# Shaping a nanobody against a bacterial TIGR04076 family protein

The target is a bacterial TIGR04076 family protein: MDIVVTVKEIRGHCPTHKVGDSFTLKAGYQLVSDIPVCMHGLAALMPFYNALCVSEPAHWGLDGKKDKSKAYIQCPDPFDCTGGGTVIFEISKQ

The starting nanobody, numbered sequentially rather than by an antibody scheme: EVQLVESGGGLVQAGGSLRLSCVASGIDDDIDDMAWYRQPPGNERDWVATIYDDRTYYADSVKGRFTVSRDNAKNTLYLQMNSLEPEDTATYYCWDSDNSIWGQGTLVTVSS

Structure prediction before any mutation:
Amino acid sequence: MDIVVTVKEIRGHCPTHKVGDSFTLKAGYQLVSDIPVCMHGLAALMPFYNALCVSEPAHWGLDGKKDKSKAYIQCPDPFDCTGGGTVIFEISKQ
Amino acid sequence: EVQLVESGGGLVQAGGSLRLSCVASGIDDDIDDMAWYRQPPGNERDWVATIYDDRTYYADSVKGRFTVSRDNAKNTLYLQMNSLEPEDTATYYCWDSDNSIWGQGTLVTVSS
């Protein structure tokens, strides 16, 4: 089962990602990407990506308010405090 | 099919104001999760403002000058731009994160 990660929003500026960027976490252990992937953003995904393969996003409190089959996780950069950029990842199973 | 159409762009003197509109069609729900981005000439698209539920967020460069709002009865997102500066010159795009769709953009030119 594959997890597709898409950059849904950016508040501020991210030096690595742009809205619409996508990469895949395949087979539970492979990062497959045609683009650079922010290591801090990836770190935010690590606690959840395998769990999301086998459970509904709502179990983890990460479900979308309009699409319960998708999960949402932000990168660790809190824009309002740092002046940098907060990336919102949308996560779907394939 | 969801479509976004921006309007309200134009030429304005520094210190002036414009109000941009983004009309959404083909949407089943209210316009909850939308944003404004802008692309200055020859540059990358930059985030400007987001409306998410009843919360709003702004880029530091526009705080206090720009206000994002919506009218759900008209499925329209607004950007009120006050105290415009030449640095605000860009094509402004409406982004609907739920449907992952951009508008076609509206050009704003601020002359000094």
């Amino acid at each position: 089962m594959d997890i597709v990660v898409t950059v849904k929003e950016i508040r501020g500026h991210c030096p690595t990602h742009k809205v619409g960027d996508s990469f895949t976490l395949k087979a539970g252990y492979q990062l497959v990407s045609d683009i650079p992937v922010c290591m801090h953003g990836l770190a935010a995904l690590m606690p959840f990506y395998n769990a999301l393969c086998v459970s509904e996003p709502a179990h983890w409190g990460l479900d979308g308010k309009k699409d319960k089959s998708k999960a949402y996780i932000q990168c660790p950069d809190p824009f309002d405090c740092t002046g940098g950029g907060t990336v919102i990842f949308e996560i779907s199973k394939q | 099919e969801v479509q976004l159409v921006e309007s309200g762009g134009g030429l304005v003197q520094a210190g002036g104001s414009l109000r941009l509109s983004c009309v959404a069609s083909g949407i089943d729900d209210d316009i909850d999760d939308m944003a404004w981005y802008r692309q200055p000439p020859g540059n990358e698209r930059d985030w400007v403002a987001t409306i998410y539920d009843d919360r709003t967020y702004y880029a530091d460069s526009v705080k206090g000058r720009f206000t994002v709002s919506r009218d759900n009865a008209k499925n329209t997102l607004y950007l009120q731009m006050n105290s415009l500066e030449p640095e605000d010159t860009a094509t402004y795009y409406c982004w609907d994160s739920d449907n992952s769709i951009w508008g076609q953009g509206t050009l704003v030119t601020v002359s000094s």

Every gain, loss and neutral effect described here is a computational estimate, and the structures too are modelled rather than measured.

## CDR2 and CDR3 side chains

The first variant, p.Ala59Ile, leaves predicted binding essentially unchanged. Isoleucine adds nonpolar bulk to the binder's CDR2, but the nanobody cannot be placed reliably on the target with either residue, so there are no contacts to compare. The starting sequence remains the best design so far.

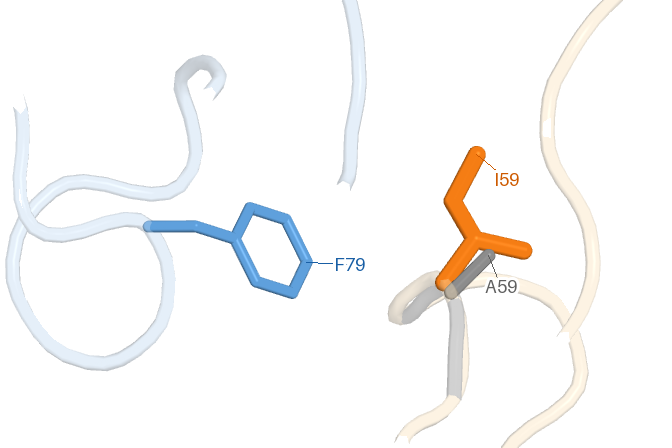
The p.Ala59Ile substitution near target Phe79, with the old side chain gray, the new one orange and target residues blue, as in all close-ups. Here and below, any dashes link polar atoms that lie close in one sampled model; the description keeps to bonds found in a majority of the models.

In CDR3, p.Ser97Asn is computed to be unfavorable. A small hydroxyl side chain gives way to a longer amide. The binding geometry is uncertain both before and after, so contacts cannot explain the decline, and Ser97 stays.

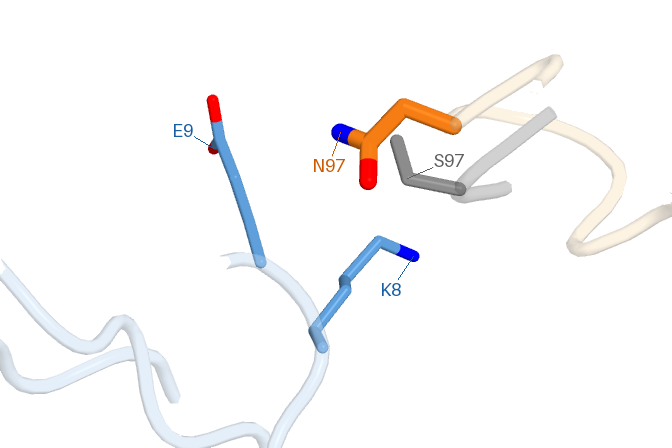
The p.Ser97Asn substitution beside target Lys8 and Glu9.

The CDR2 substitution p.Tyr57Trp is predicted to strengthen binding. The nanobody now adopts a credible orientation, with Trp57 resting against target Arg11. An indole ring offers arginine's flat, positively charged group a broader surface than tyrosine does, which may help settle the complex. This variant becomes the best design so far.

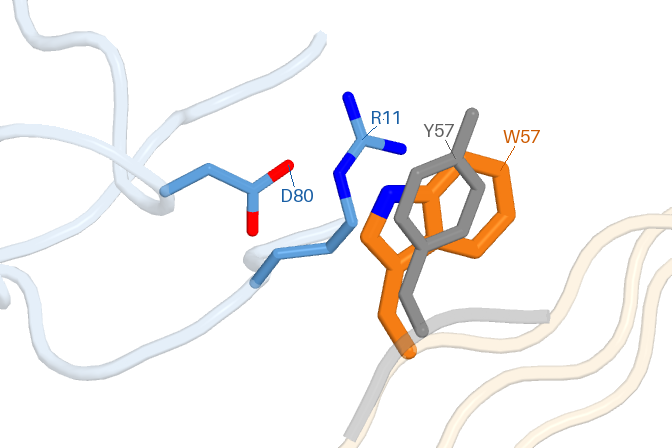
The p.Tyr57Trp substitution with target Arg11 and Asp80.

With p.Asp30Pro + p.Ser100Gln, predicted binding is improved. In CDR1, Pro30 only grazes target Lys66, as the aspartate did. In CDR3, Ser100 had no lasting contact, whereas the longer Gln100 hydrogen-bonds to the backbone of target Lys8. That lysine also gains a salt bridge with binder Asp33 and a hydrogen bond with binder Ser97, while binder Tyr37 loses its hydrogen bond to the backbone of target Ile10. Closer engagement of Lys8 plausibly outweighs this loss, although neither substitution is tested alone. Both are carried forward.

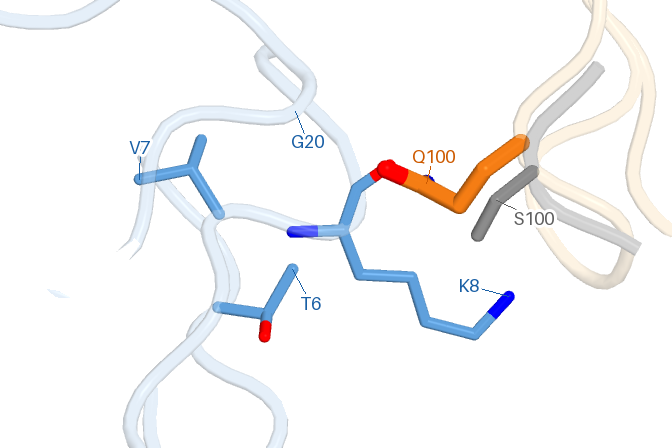
The p.Ser100Gln substitution among target Thr6, Val7, Lys8 and Gly20.

## CDR2 opposite target Lys65

Predicted binding is about the same after p.Tyr52Trp. Binder Tyr52 only brushes target Lys65, and the larger tryptophan lies more fully against it. Extra aromatic contact apparently adds little at this spot, and the substitution is not kept.

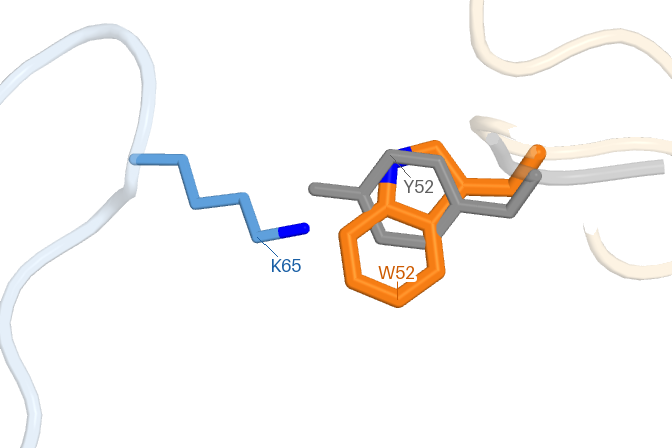
The p.Tyr52Trp substitution next to target Lys65.

At the same position, p.Tyr52Asn is computed to be favorable. Asn52 replaces the tyrosine's glancing contact with a hydrogen bond to target Lys65, and binder Asp32 settles against target Lys66. The comparison with tryptophan suggests that a well-placed polar group matters more here than a large ring. Asn52 joins the best design so far.

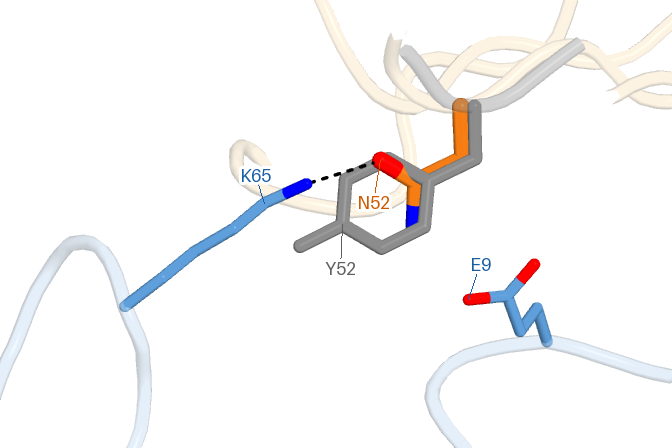
The p.Tyr52Asn substitution with target Glu9 and Lys65.

## The loops around target Lys8 and Glu9

The pair p.Ala59Ser + p.Ser97Thr is predicted to weaken binding. Binder position 59 remains at the fringe of target Phe79. Thr97 still lies against target Lys8 but lacks the hydrogen bond that serine made. The salt bridge from binder Asp33 to that lysine also disappears, as does the packing of binder Asp32 against target Lys66. Threonine's extra methyl group may disturb this polar network, though a contribution from Ser59 cannot be excluded. Neither substitution is retained.

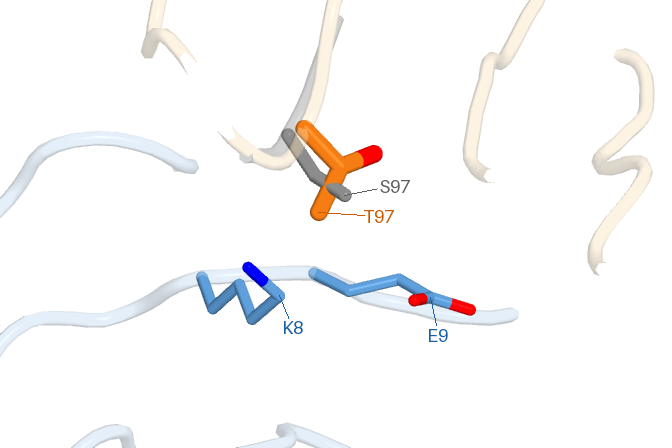
The p.Ser97Thr substitution beside target Lys8 and Glu9.

For p.Asp33Ser + p.Ser97Gly, the computed effect is favorable. Binder Asp33 formed a salt bridge with target Lys8, but also held its negative charge close to target Glu9. Neutral Ser33 gives up the bridge and hydrogen-bonds to Glu9 instead. Gly97 bonds to Lys8 through its backbone, in place of the serine's hydrogen bond and packing.

Nearby, binder Asn52 switches its hydrogen bond from target Lys65 to Glu9, binder Thr50 comes to lie against Glu9, and the backbone of binder Pro30 bonds to target Lys66. Relief of charge repulsion is a plausible explanation, since a salt bridge can be a poor bargain when a like charge sits next to it. The effects of the two substitutions cannot be separated, and both are kept.

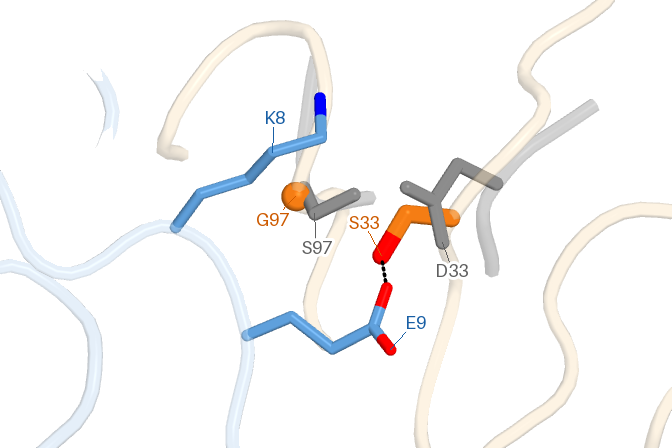
The p.Asp33Ser + p.Ser97Gly substitutions with target Lys8 and Glu9.

Within CDR1, p.Asp28Thr + p.Met34Glu is predicted to strengthen binding. Neither position makes a persistent contact with the target before or after, and the backbone hydrogen bond from binder Gly97 to target Lys8 is lost. The contacts therefore do not explain the gain, which might reflect a change in loop shape or charge distribution. Both substitutions enter the best design so far.

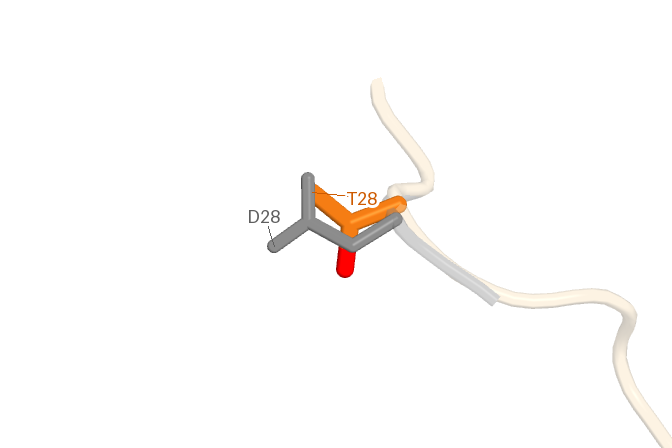
The p.Asp28Thr substitution, with no target residue close enough to be drawn.

With p.Ser33Trp, predicted binding is greatly reduced. Like serine, Trp33 hydrogen-bonds to target Glu9, and it also presses against target Lys8, Glu9 and Ile88. Its neighbors rearrange, however. Binder Thr50 trades its hydrogen bond to the backbone of target Ile10 for one to Glu9, and binder Asn52 leaves Glu9 to bond with target Lys65. The bulky ring seems to displace interactions worth more than those it adds, so Ser33 stays.

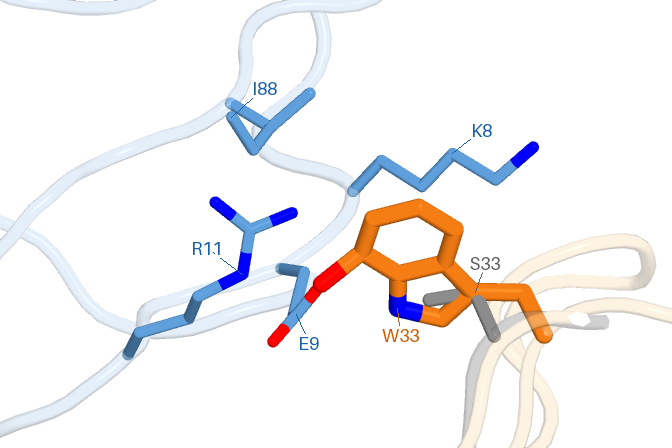
The p.Ser33Trp substitution among target Lys8, Glu9, Arg11 and Ile88.

## CDR1 and CDR2 along the target strand and lysine loop

The combination p.Pro30Tyr + p.Asn52His is computed to be favorable. Tyr30 keeps the backbone hydrogen bond to target Lys66 and adds packing against it, a natural fit between an aromatic ring and lysine's long side chain. His52 preserves the hydrogen bond and close contact that asparagine made with target Glu9. Meanwhile, binder Asp32 moves its salt bridge from target Lys66 to Lys8. The added packing may contribute, but either substitution could be responsible, and they are carried forward together.

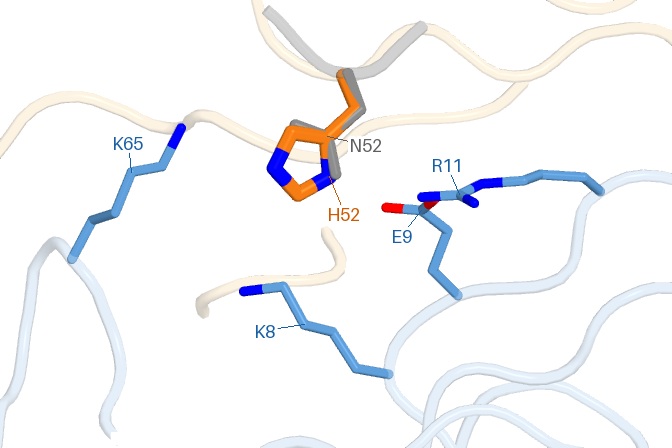
The p.Asn52His substitution with target Lys8, Glu9, Arg11 and Lys65.

After p.Asp32Glu + p.Thr50Val, predicted binding is essentially unchanged. The longer Glu32 retains the contacts with target Lys8 and Lys66 and adds a salt bridge to target Lys65. Val50 sits against target Glu9 and Arg11, but without threonine's hydroxyl it loses the hydrogen bond to the backbone of target Ile10. Gain and loss may cancel, and the best design so far keeps Asp32 and Thr50.

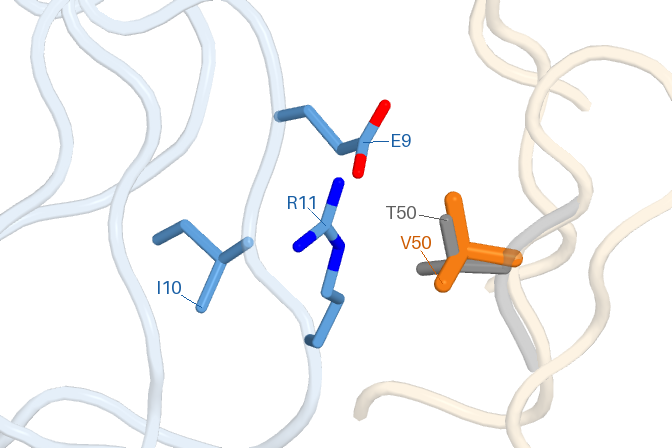
The p.Thr50Val substitution beside target Glu9, Ile10 and Arg11.

The variant p.Asp29Glu + p.Tyr58Phe is computed to be roughly neutral. Where Asp29 hardly reached target Lys66, Glu29 lies along it and forms a salt bridge. Binder position 58 only skims target Phe79 with either ring. Salt bridges at an interface edge often yield little because water already solvates both charges, which may be the case here. The pair is set aside.

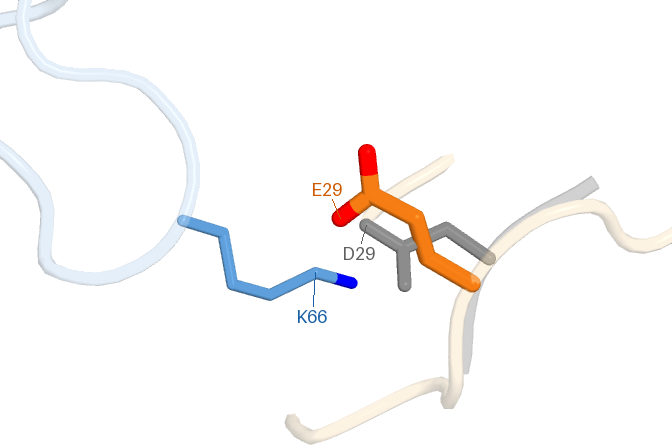
The p.Asp29Glu substitution next to target Lys66.

## CDR3 and its neighbors at the target strand

Introducing p.Thr50Asp + p.Gly97Tyr is predicted to weaken binding severely. Previously, binder Thr50 touched target Glu9 and bonded to the backbone of target Ile10, while binder Gly97 lay just within reach of target Lys8. The variant has no dependable placement on the target, so any explanation is tentative. Asp50 could be repelled by Glu9, and Tyr97 could crowd a position where asparagine and threonine also appeared in unfavorable variants. Both substitutions are discarded.

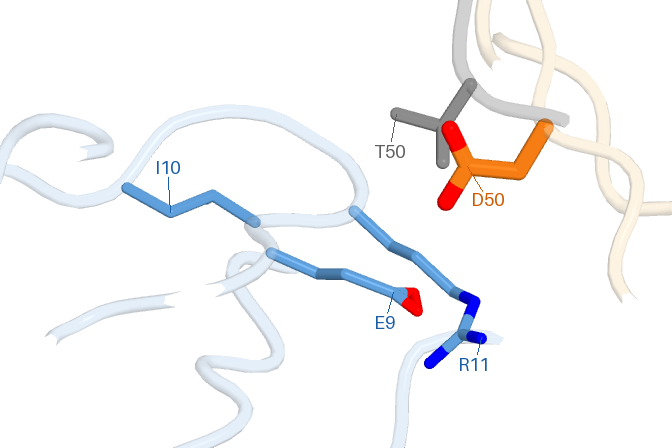
The p.Thr50Asp substitution with target Glu9, Ile10 and Arg11.

For p.Asp29Trp + p.Asp98Gln, predicted binding is sharply reduced. Binder Asp29 was marginal to the interface, but Asp98 formed salt bridges with target Lys8 and Lys66, which neutral glutamine cannot reproduce. Losing that charge is a likely cause, although the modelled complex becomes too uncertain to show new contacts and Trp29 may share the responsibility. Both aspartates stay.

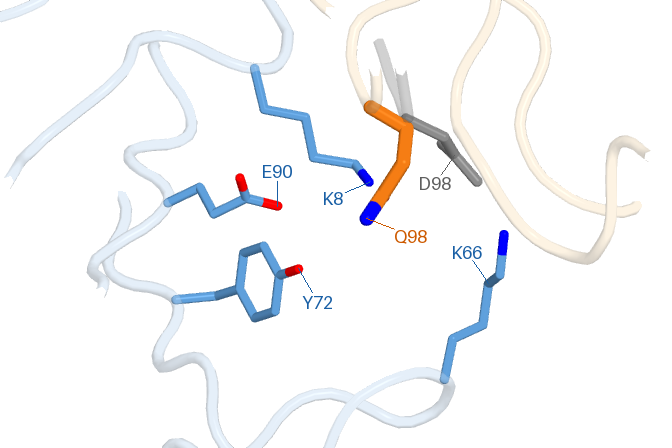
The p.Asp98Gln substitution, with the variant overlaid on the earlier design's pose, near target Lys8, Lys66, Tyr72 and Glu90.

A related pair, p.Asp29Trp + p.Trp95Leu, is computed to be unfavorable. Trp29 makes only the faint contact with target Lys66 that aspartate did. Binder Trp95 hydrogen-bonded to the backbone of target Lys8 and covered target Val19 and Gly20. Leu95, smaller and without a side-chain donor, keeps only the Val19 contact.

Elsewhere, binder Tyr30 lets go of target Lys66, and binder Tyr37 of Val19. A new salt bridge from binder Asp32 to Lys66 and packing of binder Gln100 against Val19 and Gly20 apparently do not compensate. The indole at position 95 seems valuable for combining surface with hydrogen bonding, though its effect is not isolated. This variant is dropped.

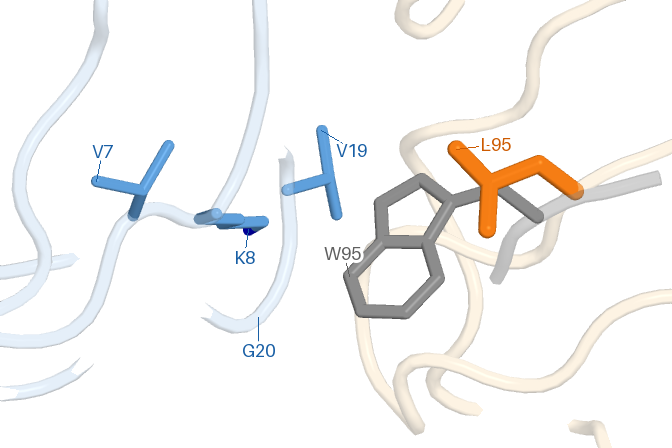
The p.Trp95Leu substitution among target Val7, Lys8, Val19 and Gly20.

## CDR2 at target Arg11, Phe79 and Asp80

With p.Trp57Asp + p.Gln100Leu, predicted binding is reduced. In the best design so far, Trp57 lies against target Arg11 and Phe79 and hydrogen-bonds to target Asp80. Asp57 still touches Arg11 and Phe79, but replaces that bond with a negative charge near Asp80. Leu100 keeps glutamine's contact with target Thr6 and extends to Lys8. Binder Arg55 gains contact with Arg11 and the backbone of binder Gly97 bonds to Lys8, while binder Asp32 loses its salt bridge to that lysine. The missing bonds and the charge repulsion may both count against this variant, which is not kept.

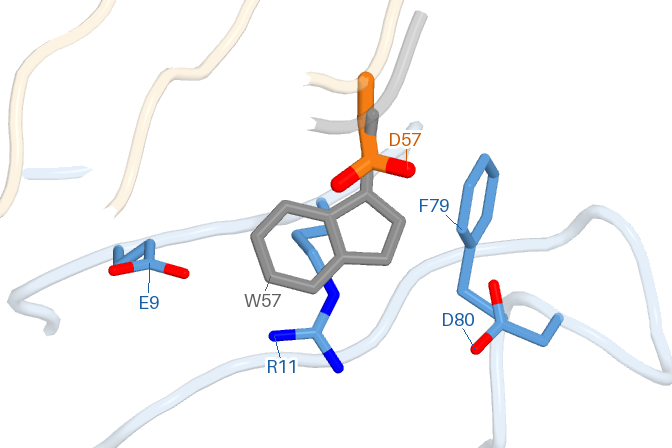
The p.Trp57Asp substitution with target Glu9, Arg11, Phe79 and Asp80.

The variant p.Trp57Tyr + p.Gln100Leu is predicted to weaken binding. Tyr57 maintains the packing against target Arg11 and Phe79 but makes no hydrogen bond to Asp80. Leu100 again touches target Thr6 and Lys8, and binder Gly97 again bonds to Lys8 through its backbone. Leu100 could contribute to both this decline and the previous one. However, p.Tyr57Trp was favorable on its own, which supports a preference for tryptophan, perhaps because its ring NH can reach Asp80. Trp57 and Gln100 remain.

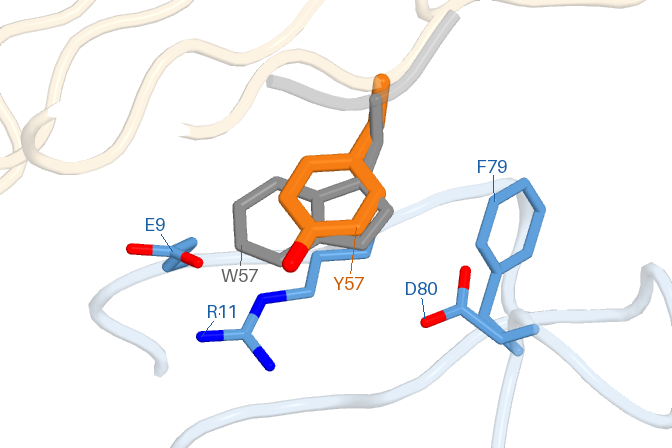
The p.Trp57Tyr substitution with target Glu9, Arg11, Phe79 and Asp80.

## The interface as a whole

Relative to the start, the best design overall carries p.Asp28Thr + p.Asp30Tyr + p.Asp33Ser + p.Met34Glu + p.Tyr52His + p.Tyr57Trp + p.Ser97Gly + p.Ser100Gln. Its predicted binding is greatly improved, and its interface is modelled with confidence.

Its sequence is: EVQLVESGGGLVQAGGSLRLSCVASGITDYIDSEAWYRQPPGNERDWVATIHDDRTWYADSVKGRFTVSRDNAKNTLYLQMNSLEPEDTATYYCWDGDNQIWGQGTLVTVSS

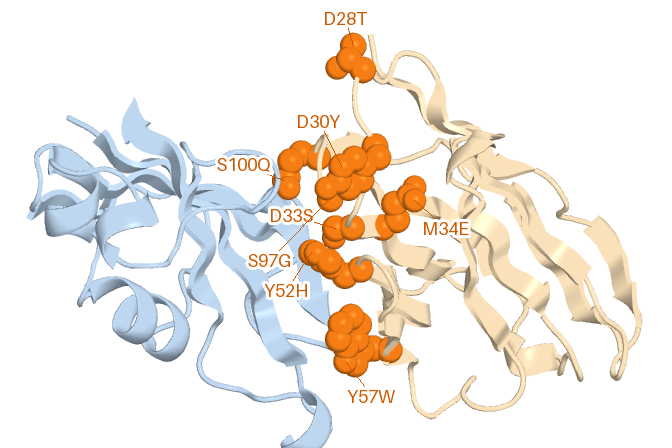
The whole final complex, with the target pale blue, the binder pale orange and the side chains that differ from the start as orange spheres.

The predictions favor a binder that follows the target strand from Thr6 to Arg11 and meets the surrounding lysines with acidic side chains. Binder Asp98 pairs with target Lys8 and Lys66, Asp32 with target Lys8, Asp53 with target Lys65, and framework Glu44 with target Lys18. Around target Glu9, the preference shifts to modestly sized polar residues: binder Ser33 and His52 hydrogen-bond to it, while Thr50 bonds to the adjacent target backbone.

Aromatic side chains supply much of the modelled packing. Binder Trp57 covers target Arg11 and Phe79 while bonding to Asp80, and binder Trp95 covers target Val19 and Gly20 while bonding to the Lys8 backbone. Binder Tyr30 lies along target Lys66. The untested framework residues Tyr37 and Trp102 meet target Val19, and framework Trp47 meets target Arg11, Gly12 and Phe79.

Although several of these lessons rest on paired substitutions, the predictions argue against bulk at binder positions 33 and 97, against acidic side chains beside target Glu9 or Asp80, and against giving up binder Asp98, Trp57 or Trp95. They favor side chains that match the local charge and leave room for their neighbors' hydrogen bonds over those that merely add contact.